The surface our binder covered was mostly helical: a stretch of phenylalanine, methionine and tyrosine side chains, bordered by lysines and an acidic loop. It belonged to an HPt domain-containing protein from Algoriphagus yeomjeoni.

Here is that target: MDTKLTNHKKSQTIVHEILNEPVGKVYFFKIVFNFMKRVTNVLFTFNTLFHPIMYQSISEQSIYQFFGEDEPEMIKEMIEIILETNIKDLTELDKFHKLNDFPTIKKRCHKAKPSMSYIGAQKTRKLLEEMENNPNDFQVLNIDLQTQLSAIEKELNKFLETLN

And here is the starting minibinder, 73 residues in three helices: EEEEDAFERFIRRFIRRRLREMRRAVREARRRGLSDDEIIIIIIFYLAEIAEVLYTYYGDDDDDEIEAFLRLI

The two are predicted to dock like this:
């Protein structure tokens, strides 16, 4: 009986020490992240092969993989924020290009990349990275971006309807 | 005077909420008499979800930003 109690306290202490050290937090998260990245990639590939694709630009699977299926109100909030900030900010890039305000264009592209990953818009994430790194190609890349954003917006609104 | 990004605030709230849920799940598991191994699995599952969100937001190669965020929570 004392052995079980001693092991219980020892396990708590080890976890507590790891999580209370800033460097320990980063190291632990890196290990878990690399493991989950490998598992997630396998599961995503497998699931895509066996489930009908309902969306062309976003991924319902990606959204639920990050945030869970048991949190519809939180997913709704996230999507509304993405629509009202990241998507809206990206539709205005041409006016900053006309002002030669490349720092604003770069900042807006950079800030929107995580949100594209969360909703599974990987093509758009790559385009944002290309635009961030290649300001001289803005006009050609922005034409493609606005087309992709229009599709994403329509699909996000359709997805919101399924969440009520 | 610099406003925090609304999306960053959402991500921070999500991570803090999941940490609270993890602590609650561990307390419940201990009260139900689950083994140390079972409790560690619960912790790994929650931390894996949190890590996936956190590293997606800051990127795989940006350890300095991740460390700065972890200091704030």

Every structure and binding effect that follows was predicted by computer, not measured at the bench.

The first trial was I40L/L70I, and our model estimated that it boosted binding. On the binder's third helix, Ile70 kept leucine's contacts with target Lys25, Val26 and Phe29, while position 40 still only grazed the target. The contacts left the gain unexplained, but this became the current lead.

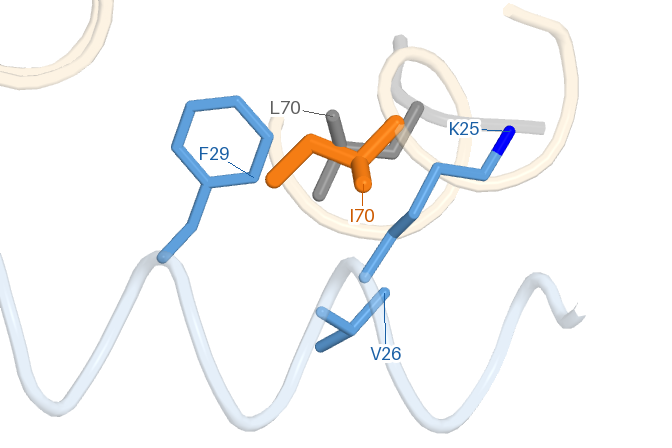
L70I, with the old side chain gray, the new one orange, and target Lys25, Val26 and Phe29 blue. Throughout, dashed lines are the polar contacts of just the one model drawn; only those that persist from model to model count as bonds in the text.

Due to Y55E/D61G, the modelled interaction was undermined. On the second helix, Tyr55 had rested against target Phe29 and Phe33; glutamate kept Phe33 but exchanged Phe29 for Lys37. Loop position 61 lost a faint contact, and three other second-helix residues lost contacts too.

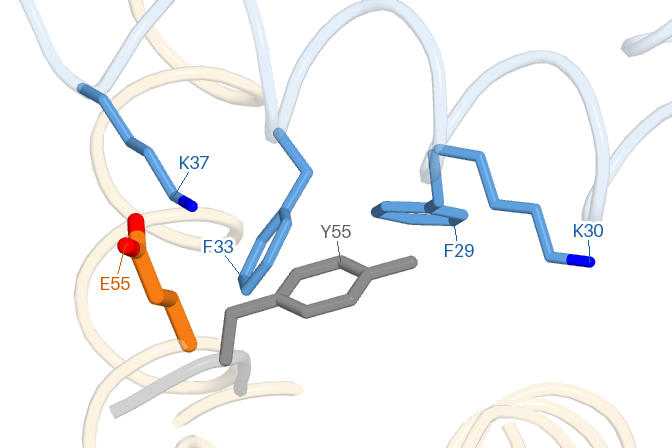
Y55E beside target Phe29, Phe33 and Lys37.

As for F7L/D36E/E52Q, predicted binding improved. On the first helix, Leu7 kept target Ser115 but gave up Met78, Ile81, Ile82 and Tyr118. Glu36 added target His8 and Gln12, and Gln52 stayed on Phe66 while losing a hydrogen bond to Thr40. No single cause stood out, and all three mutations were carried forward.

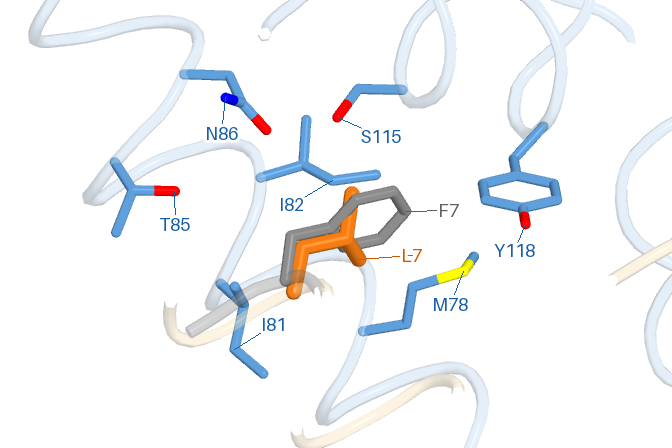
F7L among target Met78, Ile81, Ser115 and Tyr118.

Variant A6D/F10I/E21A gave a predicted affinity loss. Asp6 settled against target Ile81, and Ala21 removed a repulsion with target Glu71. Ile10 kept phenylalanine's partners, target Met74, Glu77, Met78 and Ile81, though perhaps it covered them less fully.

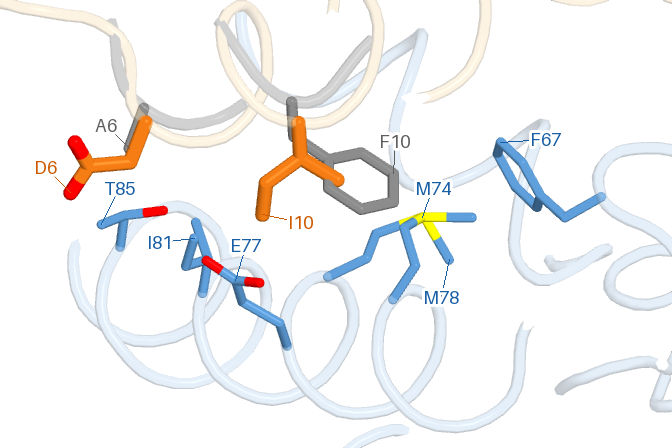
F10I and A6D near target Met74, Met78 and Ile81.

Our model estimated that L7E/V53E/Y55V greatly diminished binding, leaving no reliable placement for the binder. Val53 had nestled among target Phe66, Phe67 and Tyr118, where burying a charge would probably be costly, though the other mutations may have contributed.

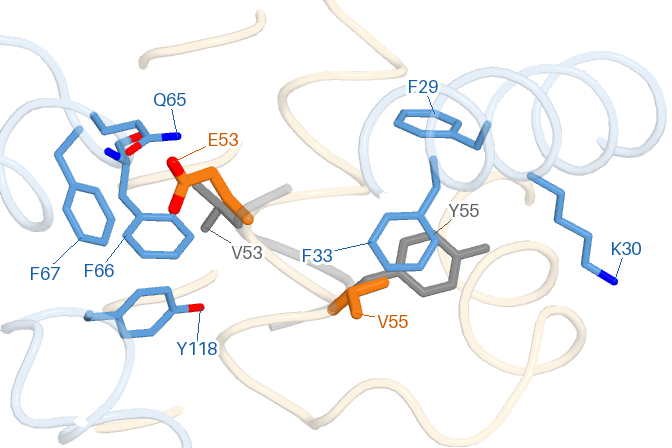
V53E and Y55V, laid onto the earlier pose, with target Phe33, Phe66, Phe67 and Tyr118.

Due to F14E/Q52M, the computed interaction was severely undermined, and the new contacts could not be trusted. Phe14 had lain against target Phe67 and Met74, and Gln52 against Phe66. Swapping a greasy ring for a carboxylate seemed the likelier culprit.

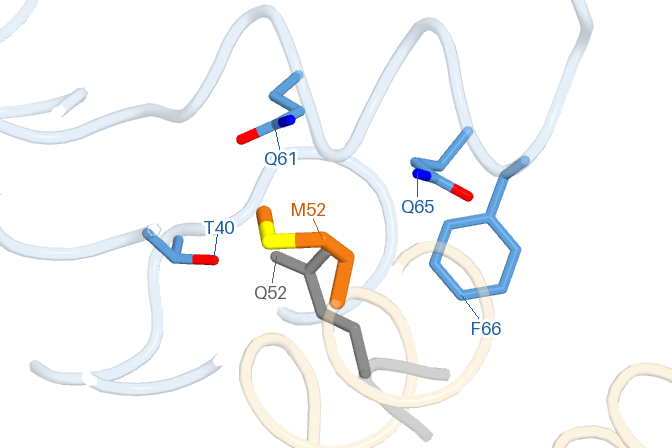
Q52M beside target Thr40, Gln65 and Phe66.

With F10Y/F14M, predicted binding suffered badly, again without a dependable pose. Both original rings had touched target Met74. A flexible methionine may have replaced Phe14 poorly, but its effect could not be separated from that of the hydroxyl on Tyr10.

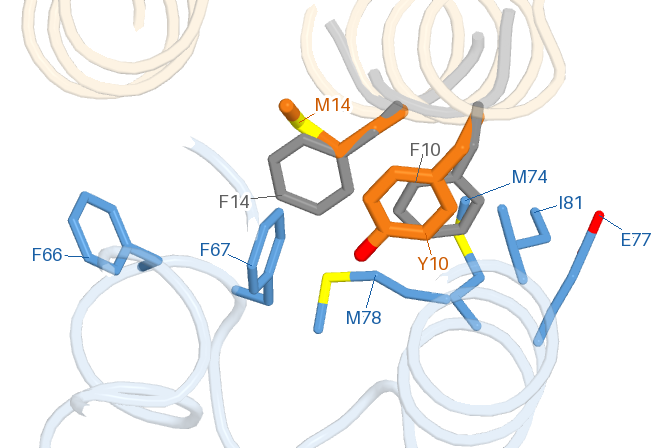
F10Y and F14M, laid onto the earlier pose, with target Phe67, Met74 and Met78.

Variant D5E/Y55N brought a large predicted affinity loss. Asp5, in the binder's opening loop, had formed a salt bridge with target Lys111, and Tyr55 had leaned on target Phe33. With no convincing complex to inspect, the cause stayed open.

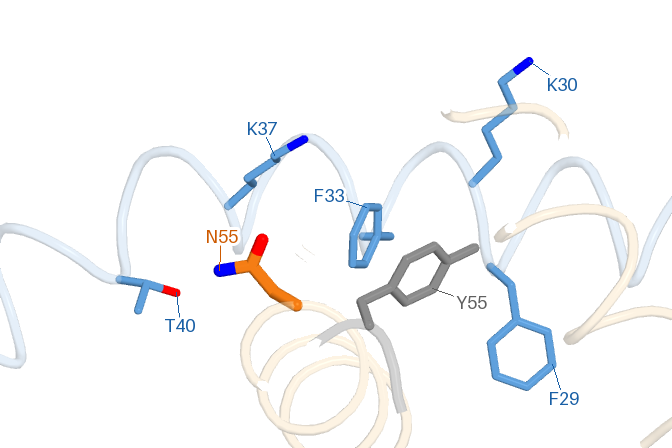
Y55N near target Phe29, Phe33 and Lys37.

Our model estimated that V53S/D61E sharply diminished binding. Ser53 kept the backbone hydrogen bond to target Tyr118 but lost valine's packing against Phe66, Phe67 and Tyr118. Position 61 merely brushed target His110 either way, so the missing hydrophobic contact was the probable reason.

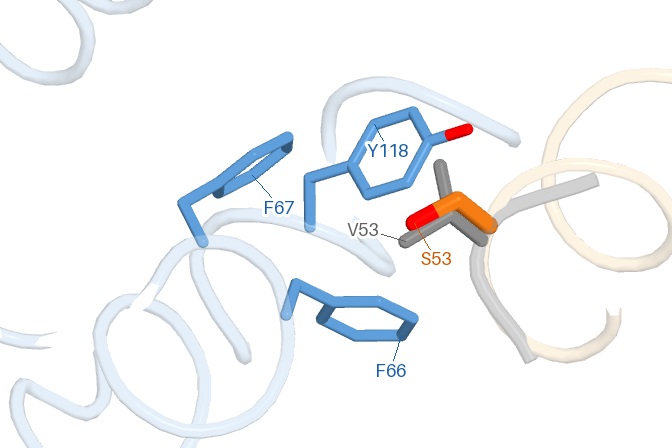
V53S among target Phe66, Phe67 and Tyr118.

Due to D5Y/I70K, the modelled interaction was heavily undermined, and the binder's position became uncertain. Tyrosine could not keep the salt bridge to target Lys111, while lysine put a charge where isoleucine had faced target Val26 and Phe29. Either could have hurt.

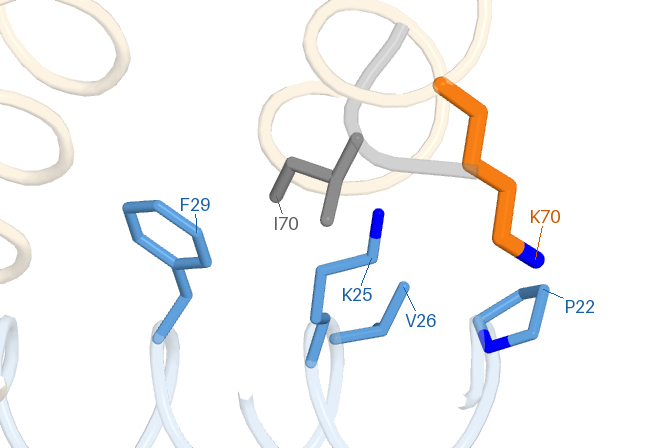
I70K, laid onto the earlier pose, with target Lys25, Val26 and Phe29.

When it came to F10W/E21K, predicted binding improved. Trp10 retained target Met74, Glu77, Met78 and Ile81, reached Phe67, and hydrogen-bonded to the Met74 backbone. Glu21 had sat near the like charge of target Glu71; Lys21 formed salt bridges with both Asp70 and Glu71. The larger ring and the reversed charge may each have helped, and both entered the current lead.

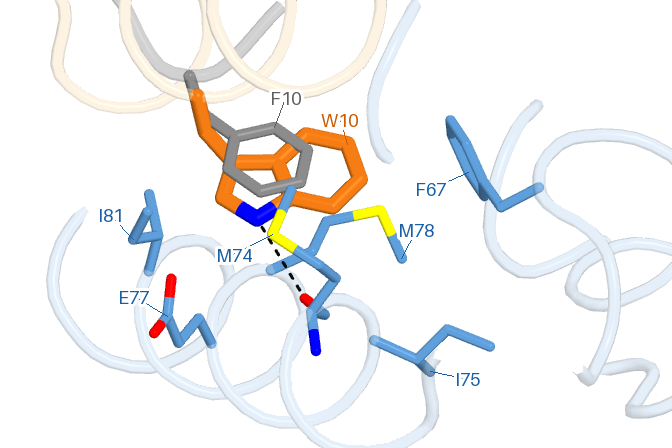
F10W among target Phe67, Met74, Glu77, Met78 and Ile81.

Variant I11L/Y57Q came out near parity in predicted affinity. Leu11 added target Phe67, and Gln57 stayed on target Pro114 while trading packing against Tyr118 for a hydrogen bond. The binder shifted and its Val53 lost contacts, possibly offsetting any gains. The current lead stood.

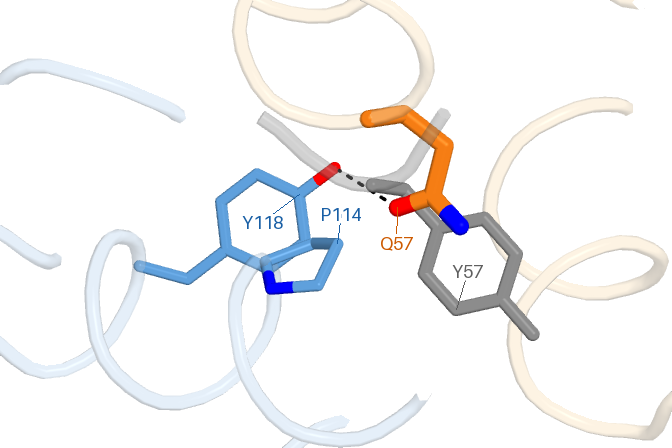
Y57Q beside target Pro114 and Tyr118.

Our model estimated that Q52V/Y55D/D63E hardly changed binding. Val52 kept target Thr40 and Phe66, and Glu63 made no lasting contact. Asp55 left target Phe33 and formed a salt bridge with Lys37. As the pose moved, the binder's third helix gained contacts with Phe29, Lys30 and Phe33, perhaps compensating.

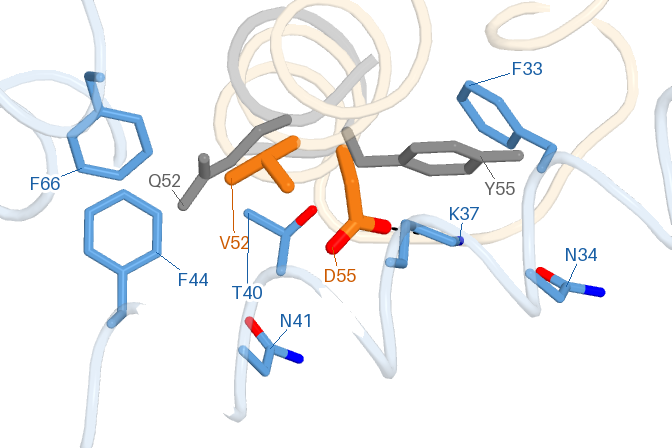
Q52V and Y55D with target Phe33, Lys37, Thr40 and Phe66.

After W10F/E49Q/D60E, the computed strength of the interaction was essentially undisturbed. Position 10 lost target Phe67 and its hydrogen bond to Met74. In a shifted pose, however, Gln49 hydrogen-bonded to the backbone of target Phe66, which may have balanced things. Glu60 only skimmed target Lys37.

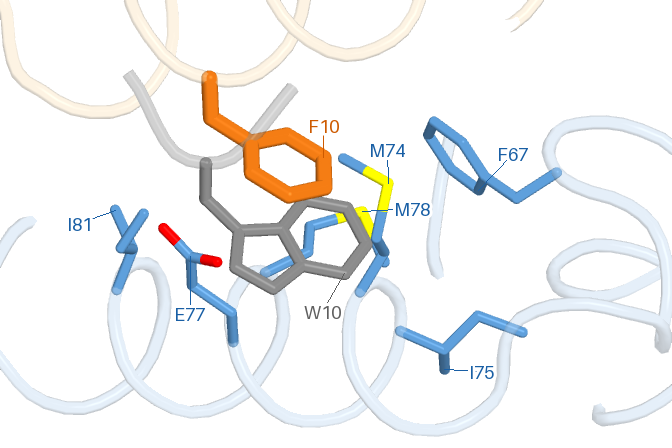
W10F among target Phe67, Met74 and Met78.

In the case of F14V/T56L, predicted binding suffered greatly. Val14 scarcely reached target Phe67 and Met74. Although Leu56 added target Phe44 and Ser117, the binder moved, and its Arg18 lost a salt bridge to Asp70. Suspicion again fell on removing the Phe14 ring.

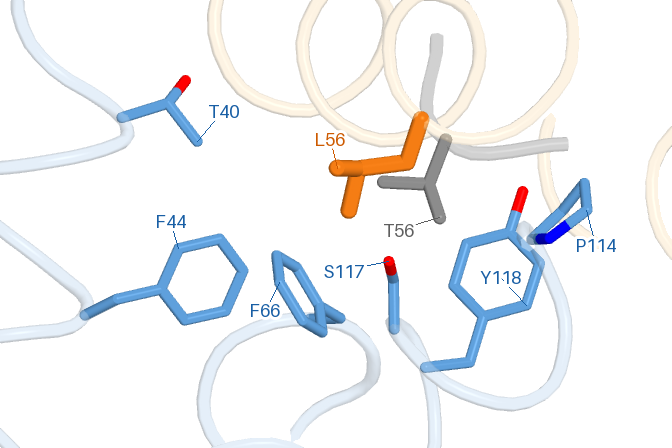
T56L among target Phe44, Phe66, Ser117 and Tyr118.

Variant A48G/E49D/E67V gave roughly equal predicted affinity. The pose shifted, Gly48 loosened its hold on target Met36, Asp49 lost its glancing contacts, and Val67 let go of target Val26. Apparently these contacts carried little weight.

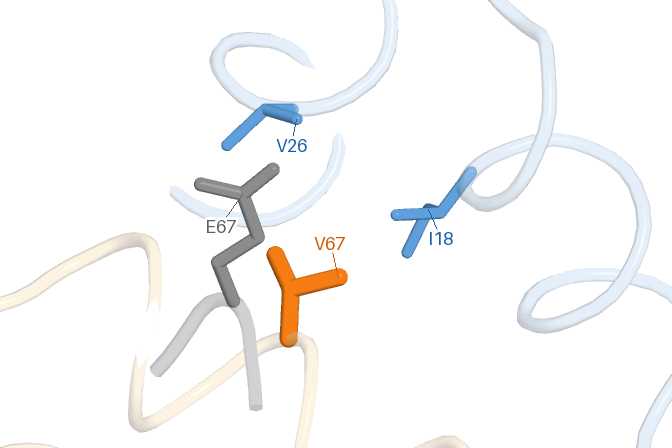
E67V near target Ile18 and Val26.

Our model estimated that I11L/Y55F left binding about the same. With some movement of the binder, Leu11 again added target Phe67, while Phe55 kept target Phe33 and exchanged Lys37 for Phe29. The tyrosine hydroxyl seemed dispensable.

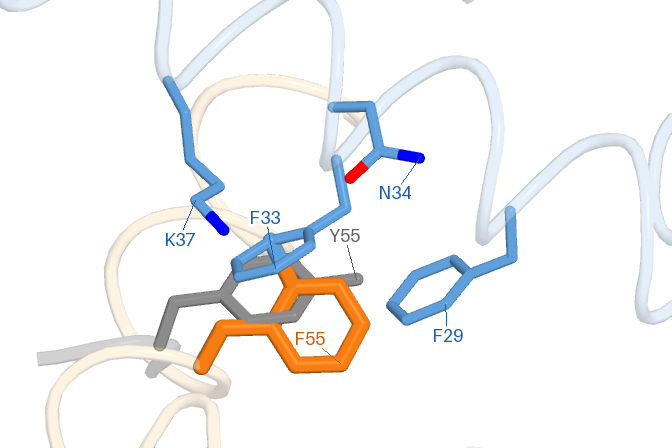
Y55F beside target Phe29, Phe33 and Lys37.

With I11L/A48Y/Y55S, the modelled interaction was largely undisturbed. Leu11 still met target Tyr118, Tyr48 met Met36 as alanine had, and Ser55 kept Phe33 but lost Lys37. Positions 48 and 55 appeared to accept very different sizes here.

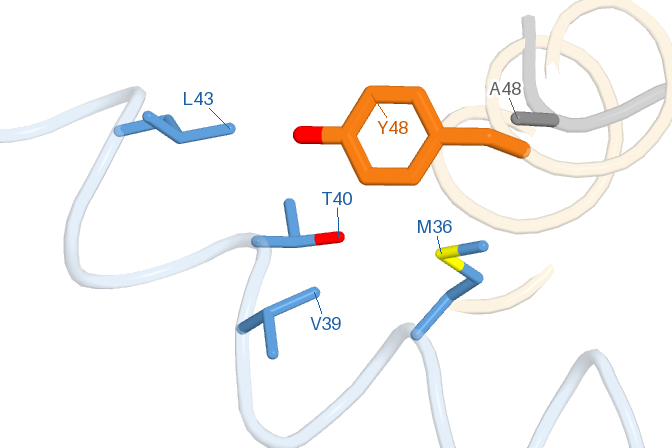
A48Y near target Met36, Val39 and Thr40.

So the best design was the one from the eleventh trial, carrying F7L/F10W/E21K/D36E/I40L/E52Q/L70I and predicted to bind far better than the start.

Here is its sequence: EEEEDALERWIRRFIRRRLRKMRRAVREARRRGLSEDEILIIIIFYLAEIAQVLYTYYGDDDDDEIEAFIRLI

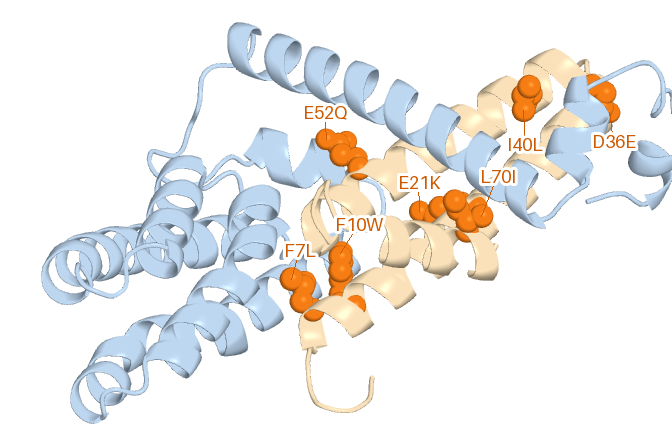
The final complex, with the target pale blue, the binder pale orange, and side chains that differ from the start as orange spheres.

What, then, did this target want? The predictions favored a hydrophobic center: an aromatic ring at binder position 10 over target Met74, Met78 and Ile81, phenylalanine at 14 against Phe67 and Met74, and valine at 53 among Phe66, Phe67 and Tyr118. Tryptophan at 10 added a hydrogen bond, though phenylalanine did about as well alongside other mutations. At the rim, the favored design set binder Arg13, Arg17, Arg18 and Lys21 against the target's acidic Asp70, Glu71 and Glu77.

Binder positions 11, 48, 52 and 57 looked more forgiving. Position 55 was ambiguous: its replacements appeared in weaker variants early on, yet were tolerated in the last lead.

The predictions argued against a polar side chain at 53, against giving up the ring at 14 and, less firmly, against lysine at 70 or changes to Asp5. Because the mutations always came in groups, each of these preferences remained an inference.